A leucine on the outside of a helix, with other leucines beside it and acidic residues close by, marks the site we study here. It belongs to a bacterial response regulatory domain-containing protein, and the binder facing it is a nanobody of 118 residues. Every structure and every effect on binding described here comes from a computer prediction, with nothing measured at the bench.

The target sequence: MGERIGERIKVLLVEDDGDSRELLAELLELDFEVITAADGVAGLRAFEDDHPDVVVTDESLPGMCGTALAQEVKSRQPKAGVVLVSGYSNVDSGYCDVVLRKPIDVERLSAVVGSLGEAARH

The starting nanobody: EVQLVESGGGLVQPGGSLTLSCAASGFTISDYNLAWYRQAPGKKRELVAAIFIDGSTKYMDSVKGRFTISRDNAKNSVYLQMNSLRAEDTAVYYCARIDPEREVIESWGQGTLVTVSS

Computed backbone of the complex, before any changes:
């Protein structure tokens, strides 16, 4: 017996590559409510409009980069989880809760998002 | 040469059961994440279930408790057991191989049709 109580964790996925964005969103949607954006400016607007629990952002984005997006997210909602995905080993991650290196381990990404999303909701 | 061949589709009544199979060749299924997708006429293709390299599984909400994805590494095959079928499960079902490093779908099968009708 046991029923899920409450809403699914809401994730904003910010990724400029359309094929990767679509696949990652589909995989995350198995566990989460997912919204997507193709760049950091659209990502910040989506964050402000939809109030996701967790933001997953690529570091290299056109316009506003992922670390700048993380800073803007934390200034608006310090409890929101931020996951930065990067191909670089040395990344300024001061506003990110978790940094995951490419290539992405989807199982680990899902676990991190779940943990941060729960924390964002108390 | 990588191949995925789905089979086991057919016509079933609502509430019925069906087992889909996906025979893989040209690669070892335990090295990849694998998934079943479906596409109903006029609808977007949707991810139904996934089985990950570590053996864990995930399902879309509408099939949880009714569908089970599994694999048999010895037979290099993936299965989808579908129980308590509903009209909305009518679709062509596809087996897909996901490259864990590239985060893209590299290969699809031809599909097998499942029709749930009275």
């Amino acid at each position: 017996m046991g029923e899920r109580i409450g809403e699914r964790i809401k994730v904003l996925l910010v990724e400029d590559d359309g094929d990767s964005r679509e696949l990652l969103a589909e995989l995350l949607e198995l566990d989460f409510e997912v919204i997507t954006a193709a760049d950091g400016v659209a990502g910040l607007r989506a964050f402000e409009d939809d109030h996701p629990d967790v933001v997953v952002t690529d570091e290299s984005l056109p316009g506003m980069c992922g670390t700048a997006l993380a800073q803007e997210v934390k200034s608006r909602q310090p409890k929101a989880g931020v996951v930065l995905v990067s191909g670089y080993s040395n990344v300024d991650s001061g506003y990110c809760d978790v940094v995951l290196r490419k290539p992405i381990d989807v199982e680990r990404l899902s676990a991190v998002v779940g943990s941060l999303g729960e924390a964002a909701r108390h | 040469e990588v191949q995925l061949v789905e089979s086991g589709g057919g016509l079933v009544q609502p509430g019925g059961s069906l087992t889909l199979s996906c025979a893989a060749s040209g690669f070892t299924i335990s090295d990849y994440n694998l998934a079943w997708y479906r596409q109903a006429p006029g609808k977007k293709r949707e991810l139904v279930a996934a089985i990950f390299i570590d053996g864990s599984t995930k399902y879309m909400d509408s099939v949880k408790g009714r569908f089970t994805i599994s694999r048999d590494n010895a037979k290099n095959s993936v299965y989808l057991q579908m129980n308590s079928l509903r009209a909305e499960d009518t679709a062509v079902y596809y087996c897909a191989r996901i490259d864990p490093e590239r985060e893209v779908i590299e290969s699809w099968g031809q599909g097998t049709l499942v029709t749930v009708s009275s």

Numbering runs sequentially along each chain and follows no antibody scheme. At the start, the nanobody's framework takes part directly: Y37 hydrogen bonds to target E26, L47 rests against target E26, L27 and L30, and D61 forms a salt bridge with target R8. CDR2 reaches target L30, D31, V106 and E107, while CDR3 meets target L23, P103 and I104. Each design is made from, and compared with, the best one so far, which we call the parent sequence.

The first design carries K58->N in CDR2, and it is expected to reduce affinity. In the parent sequence, the lysine lies against target L30 and D31 and forms a salt bridge with D31. Asparagine is shorter and neutral, so it probably supplies neither the reach nor the charge. That remains an inference, because the variant cannot be placed reliably on the target.

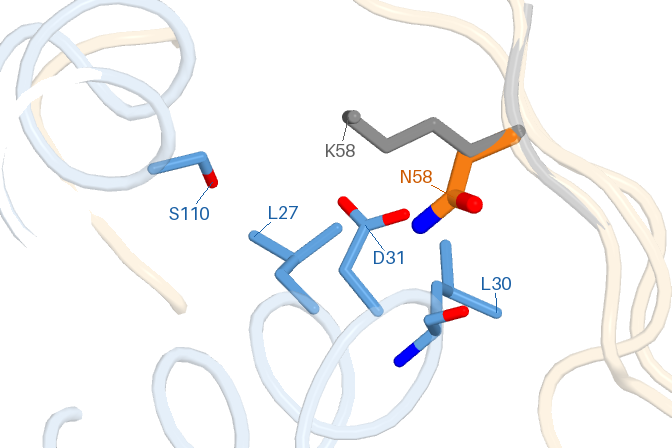
K58->N laid onto the parent's pose, with the old side chain in gray, the new one in orange and target L27, L30, D31 and S110 in blue. Only one of the repeated predictions is pictured each time, with dashes for its possible hydrogen bonds; the text follows the consensus of the predictions, so the two can differ.

In CDR3, I98->L is expected to enhance affinity. Isoleucine here contacts target L23, whereas leucine reaches both L23 and L27, and binder V104 gains a contact with target S20. The two side chains have the same atoms, but leucine branches one carbon farther from the backbone, which may help it span neighboring turns of the target helix. This design becomes the parent sequence.

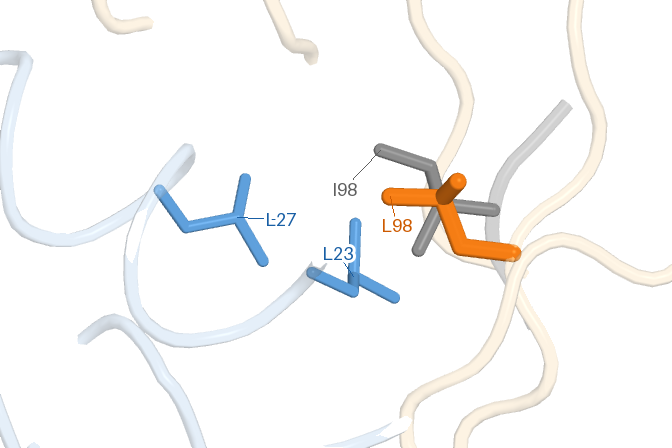
I98->L beside target L23 and L27.

With F52->W in CDR2, a large reduction in affinity is expected. The phenylalanine now sits against target L27 and V106, an aromatic ring between two aliphatic side chains. Tryptophan is also aromatic but adds a second ring, and the space may be too tight for it. There is no dependable model of the variant complex in which to check this.

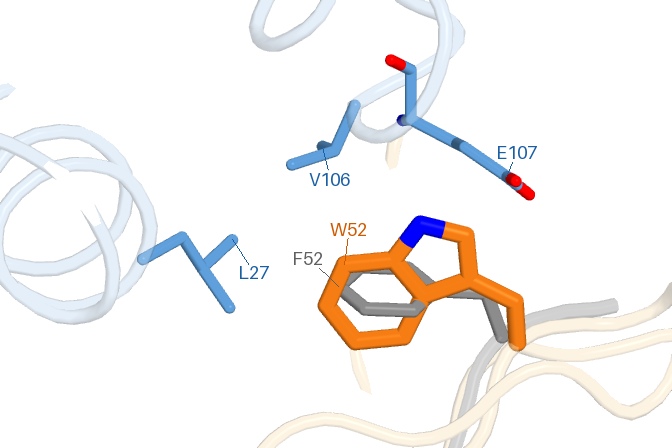
F52->W with target L27, V106 and E107.

Back at position 58, K58->I is expected to reduce affinity sharply, and the binder's placement becomes uncertain. Isoleucine could in principle offer a nonpolar surface to target L30, as the lysine's carbon chain does, but it cannot form the salt bridge with target D31. Taken with the asparagine result, this suggests that neither polarity nor hydrophobicity alone replaces a long, positive side chain.

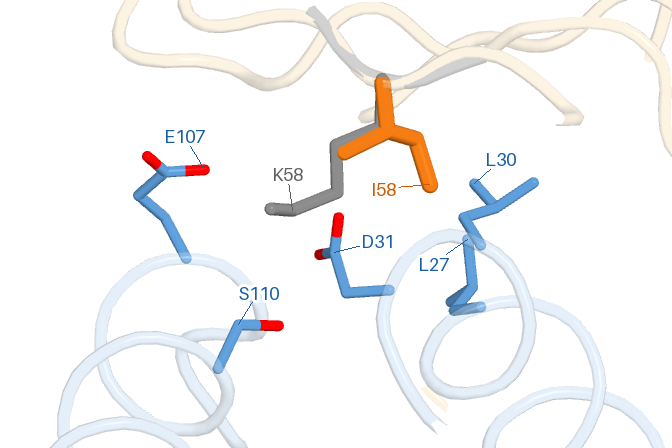
K58->I superimposed on the parent's pose, near target L27, L30 and D31.

The next design pairs A50->I with F52->L in CDR2, and together they are expected to reduce affinity. Alanine only grazes target L27, and the larger isoleucine still only grazes L27 and L30. Leucine at 52 contacts target V106 and E107 but gives up the ring's contact with L27. Elsewhere, packing is lost between binder K58 and target D31, binder L98 and target L27, and binder E101 and target P103. The interface seems to loosen broadly, though we cannot assign that to either change alone.

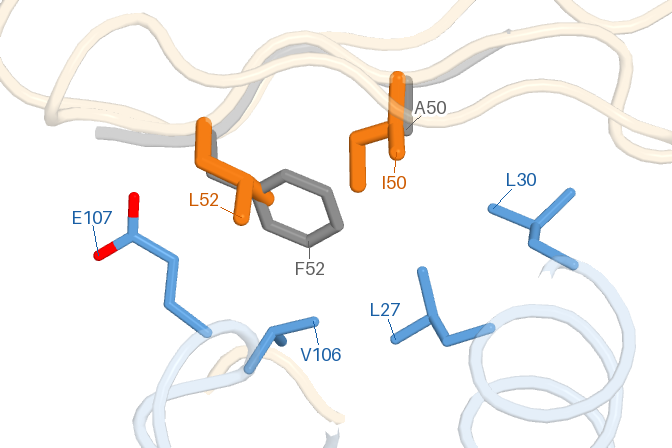
A50->I and F52->L with target L27, L30, V106 and E107.

Another CDR2 pair, D54->I and S56->L, also lowers the expected affinity. Both positions face target E107: the aspartate puts a like charge near it, while the serine hydrogen bonds to it. The new side chains simply lie against that glutamate, so the repulsion and the hydrogen bond disappear together. Binder F52 also loses target L27, and binder E101 loses target P103. Surrounding a carboxylate with nonpolar groups may cost more than the relief of repulsion returns.

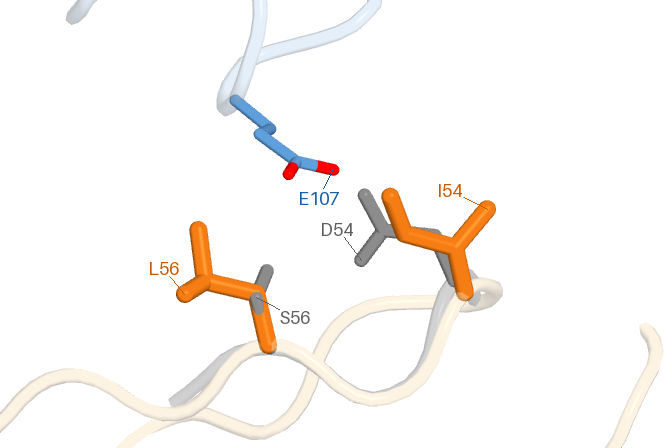
D54->I and S56->L around target E107.

E101->Y, in CDR3, is expected to reduce affinity greatly. The glutamate rests on P103 in a target loop. Aromatic rings often stack well on proline, yet this variant yields no trustworthy bound arrangement. The one contact does not explain a loss of this size.

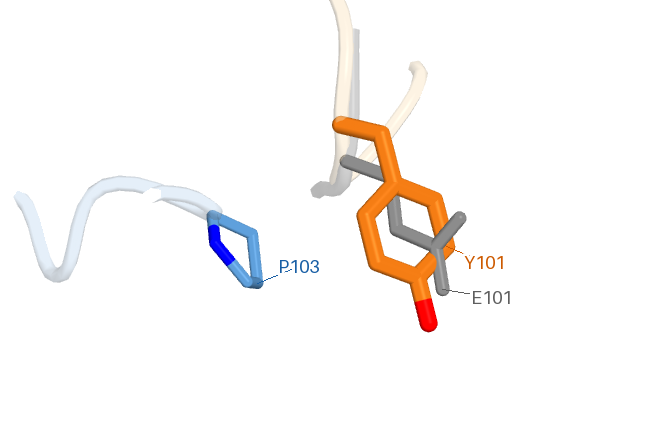
E101->Y next to target P103.

Farther along CDR3, V104->L brings a steep drop in expected affinity. Valine fits against target D19 and S20, and with leucine the prediction no longer settles on a reliable complex. The extra carbon may crowd the helix, or valine's branching next to the backbone may help shape the loop. Notice that even a conservative change can have a large predicted effect.

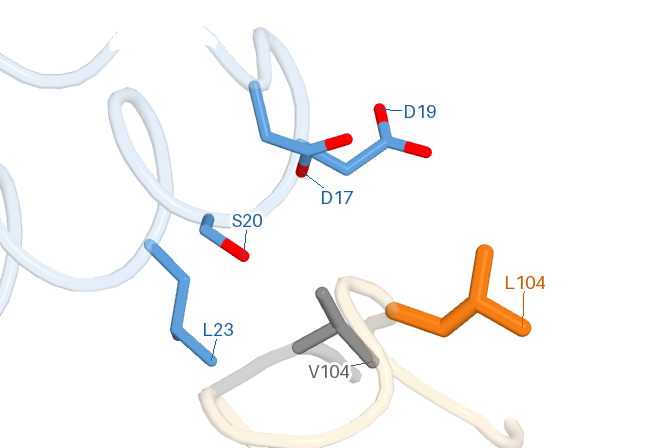
V104->L with target D17, D19, S20 and L23.

Combining L98->I with E103->R is expected to reduce affinity by a wide margin. In the parent sequence, L98 contacts target L23 and L27, and E103 lies against target L24 and I104; the variant's position is too uncertain to read new contacts. The first change undoes an earlier gain and plausibly accounts for some of the loss. The second reverses a charge near the target loop that holds K102, but its own share is unknown.

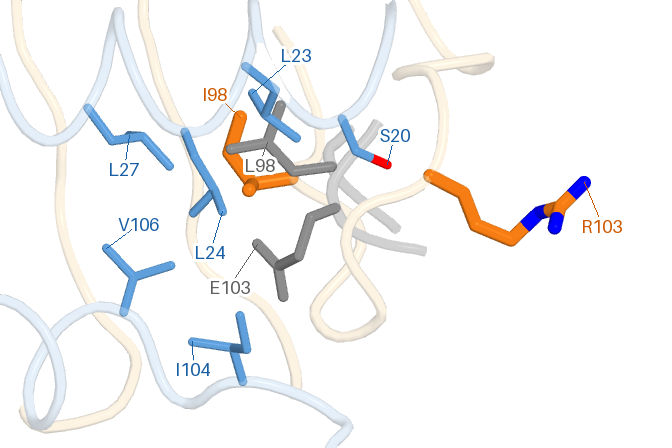
L98->I and E103->R with target S20, L23, L24, L27, I104 and V106.

I105->V removes one carbon from CDR3 and is expected to reduce affinity. Both side chains merely brush target L23, so little differs locally. Farther away, however, binder K58, L98 and E101 lose their packing against target D31, L27 and P103, respectively. Position 105 may therefore influence how the whole nanobody sits.

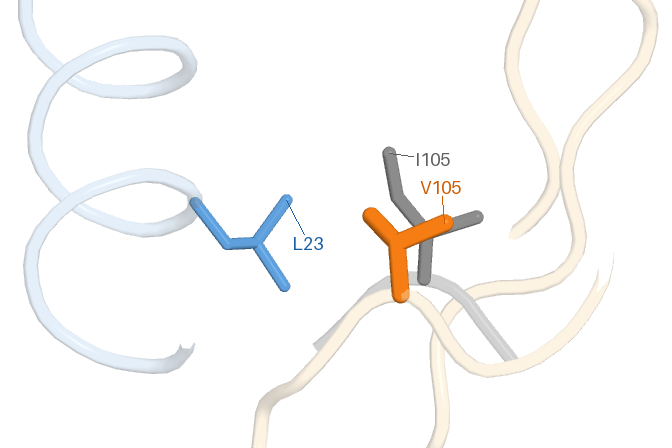
I105->V beside target L23.

For Y59->D in CDR2, the expected affinity is much lower. The tyrosine makes only glancing contact with target L30, too little to explain the result, and the variant has no convincing docked structure. Perhaps the ring supports the nanobody's own fold, or a new negative charge is unwelcome near the acidic target helix.

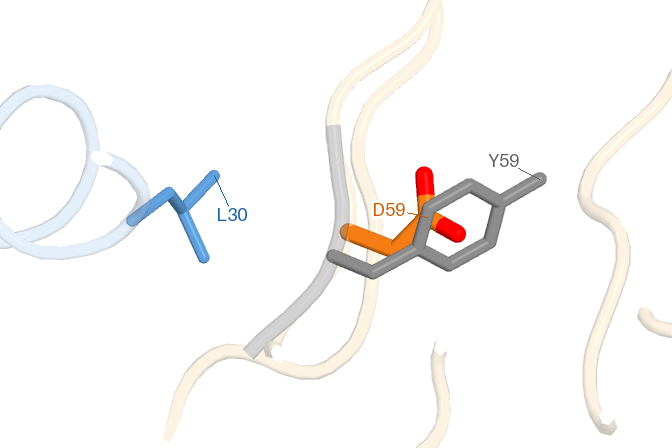
Y59->D near target L30.

Reversing a charge with K58->E is expected to reduce affinity strongly. Where lysine pairs with target D31, glutamate would presumably repel it, although the modelled complex is too doubtful to show this. Asparagine, isoleucine and glutamate all fall short here, and the simplest shared explanation is the loss of that salt bridge.

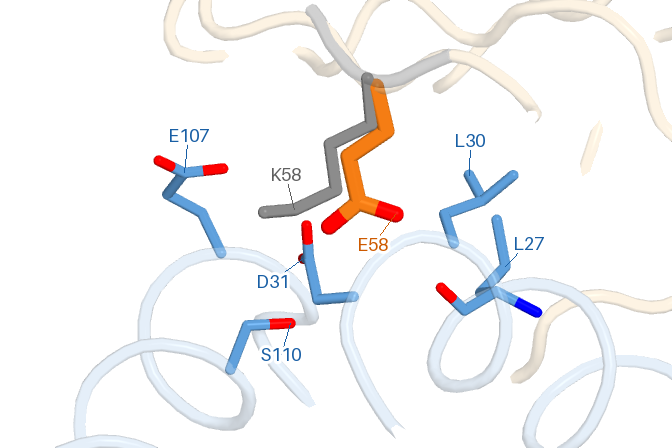
K58->E placed on the parent's pose, near target L27, L30 and D31.

F52->R likewise causes a large fall in expected affinity, with no secure placement of the binder. Arginine would bring a charge to the spot where phenylalanine meets target L27 and V106, and nearby target E107 apparently does not compensate. Since tryptophan also fares poorly, as does the design containing leucine, this position seems to prefer a nonpolar ring of modest size.

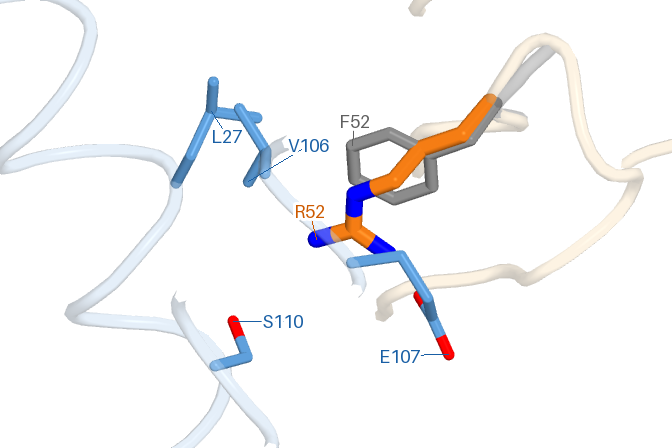
F52->R overlaid on the parent's pose, with target L27, V106, E107 and S110.

The change P100->M, in CDR3, is expected to enhance affinity. Proline hardly reaches target P103 and I104, whereas methionine extends to target L23, L27, I104 and V106. A flexible, nonpolar side chain suits such a cluster, and removing proline may also free the backbone. The neighbors adjust: binder E103 trades target L24 and I104 for contact with S20 and a salt bridge with K102, binder I105 settles against target L23, and binder V104 leaves target D19. The parent sequence now carries both L98 and M100.

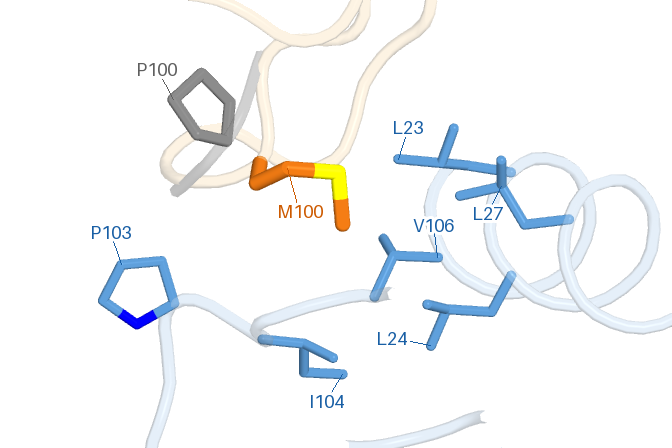
P100->M among target L23, L24, L27, P103, I104 and V106.

Making D54->E in CDR2 together with I105->R in CDR3 is expected to enhance affinity further. Glutamate at 54, like the aspartate, touches target E107 and keeps a like charge close to it. Arginine at 105 exchanges the contact with target L23 for packing against E22 and salt bridges with E22 and E26. Those bridges are a tempting explanation, but two changes arrive at once and this design cannot separate them. Both enter the parent sequence.

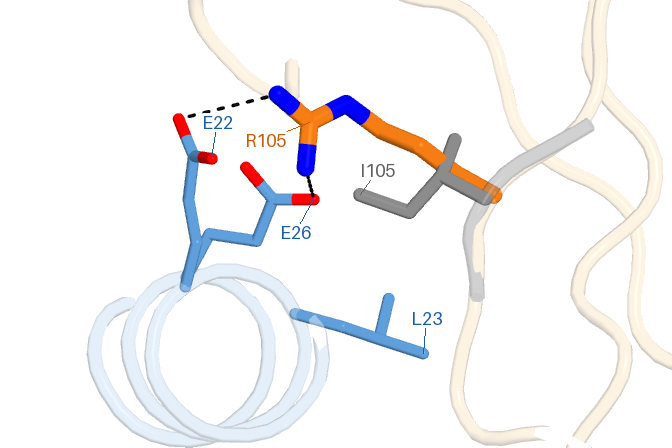
I105->R with target E22, L23 and E26.

At the same two positions, E54->D with R105->H is expected to reduce affinity severely. The aspartate stays near the charge of target E107 but no longer packs against it. Histidine contacts target E22 and L23 and hydrogen bonds to E26, without either salt bridge. Binder E103 also loses its bridge to target K102. Binder L98 regains target L23, and binder K64 is no longer close to the like charge of target R8, but these apparently do not make up the difference. Either change, or both, could be responsible.

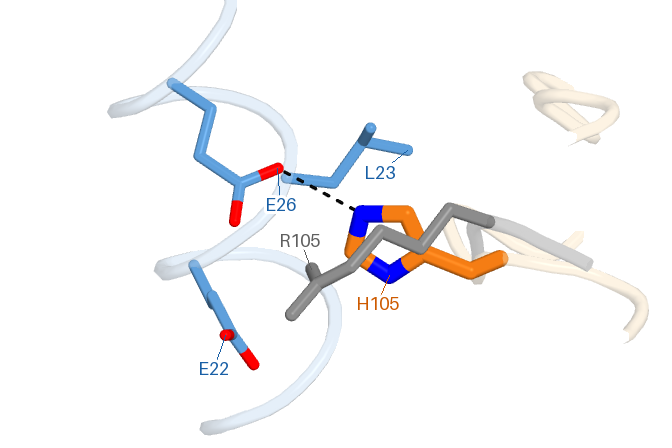
R105->H with target E22, L23 and E26.

R105->A on its own is expected to leave affinity about unchanged, and the parent sequence keeps its arginine. Alanine forms no salt bridge with target E22 or E26 and only skims L23. The bridges therefore seem to add little overall, perhaps because water competes for these charges. The earlier gain may owe more to E54 or to the removal of isoleucine, though neither is tested alone in that background.

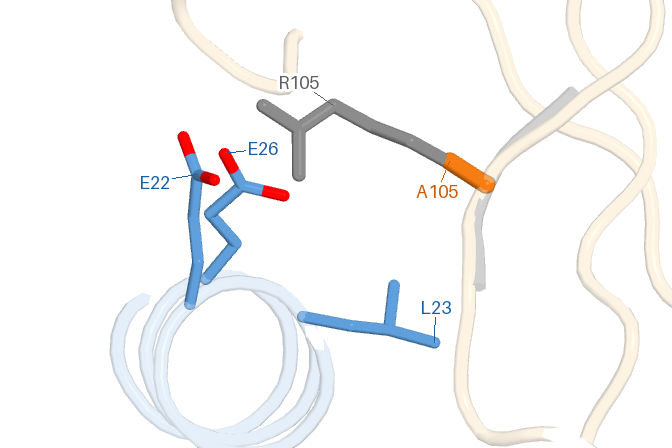
R105->A with target E22, L23 and E26.

The best design overall carries D54->E, I98->L, P100->M and I105->R. Its interface is modelled with confidence, and its expected affinity is far higher than that of the starting nanobody.

The final sequence: EVQLVESGGGLVQPGGSLTLSCAASGFTISDYNLAWYRQAPGKKRELVAAIFIEGSTKYMDSVKGRFTISRDNAKNSVYLQMNSLRAEDTAVYYCARLDMEREVRESWGQGTLVTVSS

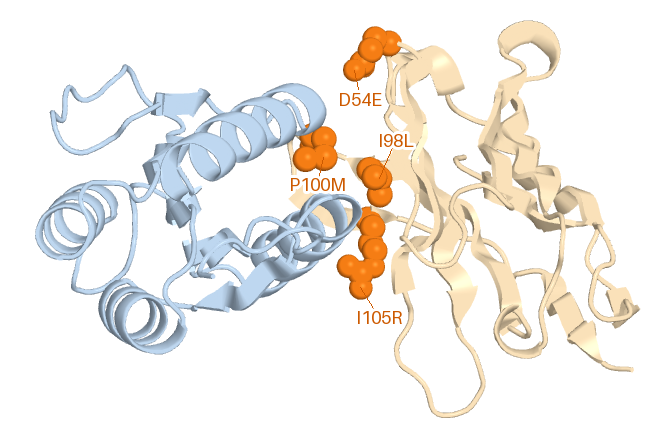
The whole final complex, with the target in pale blue, the binder in pale orange and the side chains that differ from the start as orange spheres.

The predictions favor a binder that covers the target's nonpolar patch around L23, L27 and V106 with well-fitted side chains: phenylalanine at 52, leucine at 98 and methionine at 100. At the edge, they favor lysine at 58, paired with target D31. The best design also keeps polar partners, with S56 for target E107 and E103 for target S20 and K102, and has glutamate at 54, although these positions are only varied in pairs. Framework Y37, L47 and D61 make the same contacts at the start and the finish but are never tested. At 105, arginine and alanine serve about equally.

The predictions disfavor replacing binder K58, putting a larger ring or a positive charge at 52, and making both 54 and 56 nonpolar. They also weigh heavily against Y59->D, E101->Y and V104->L, so the original residues are the favored choices there, however modest their contacts look.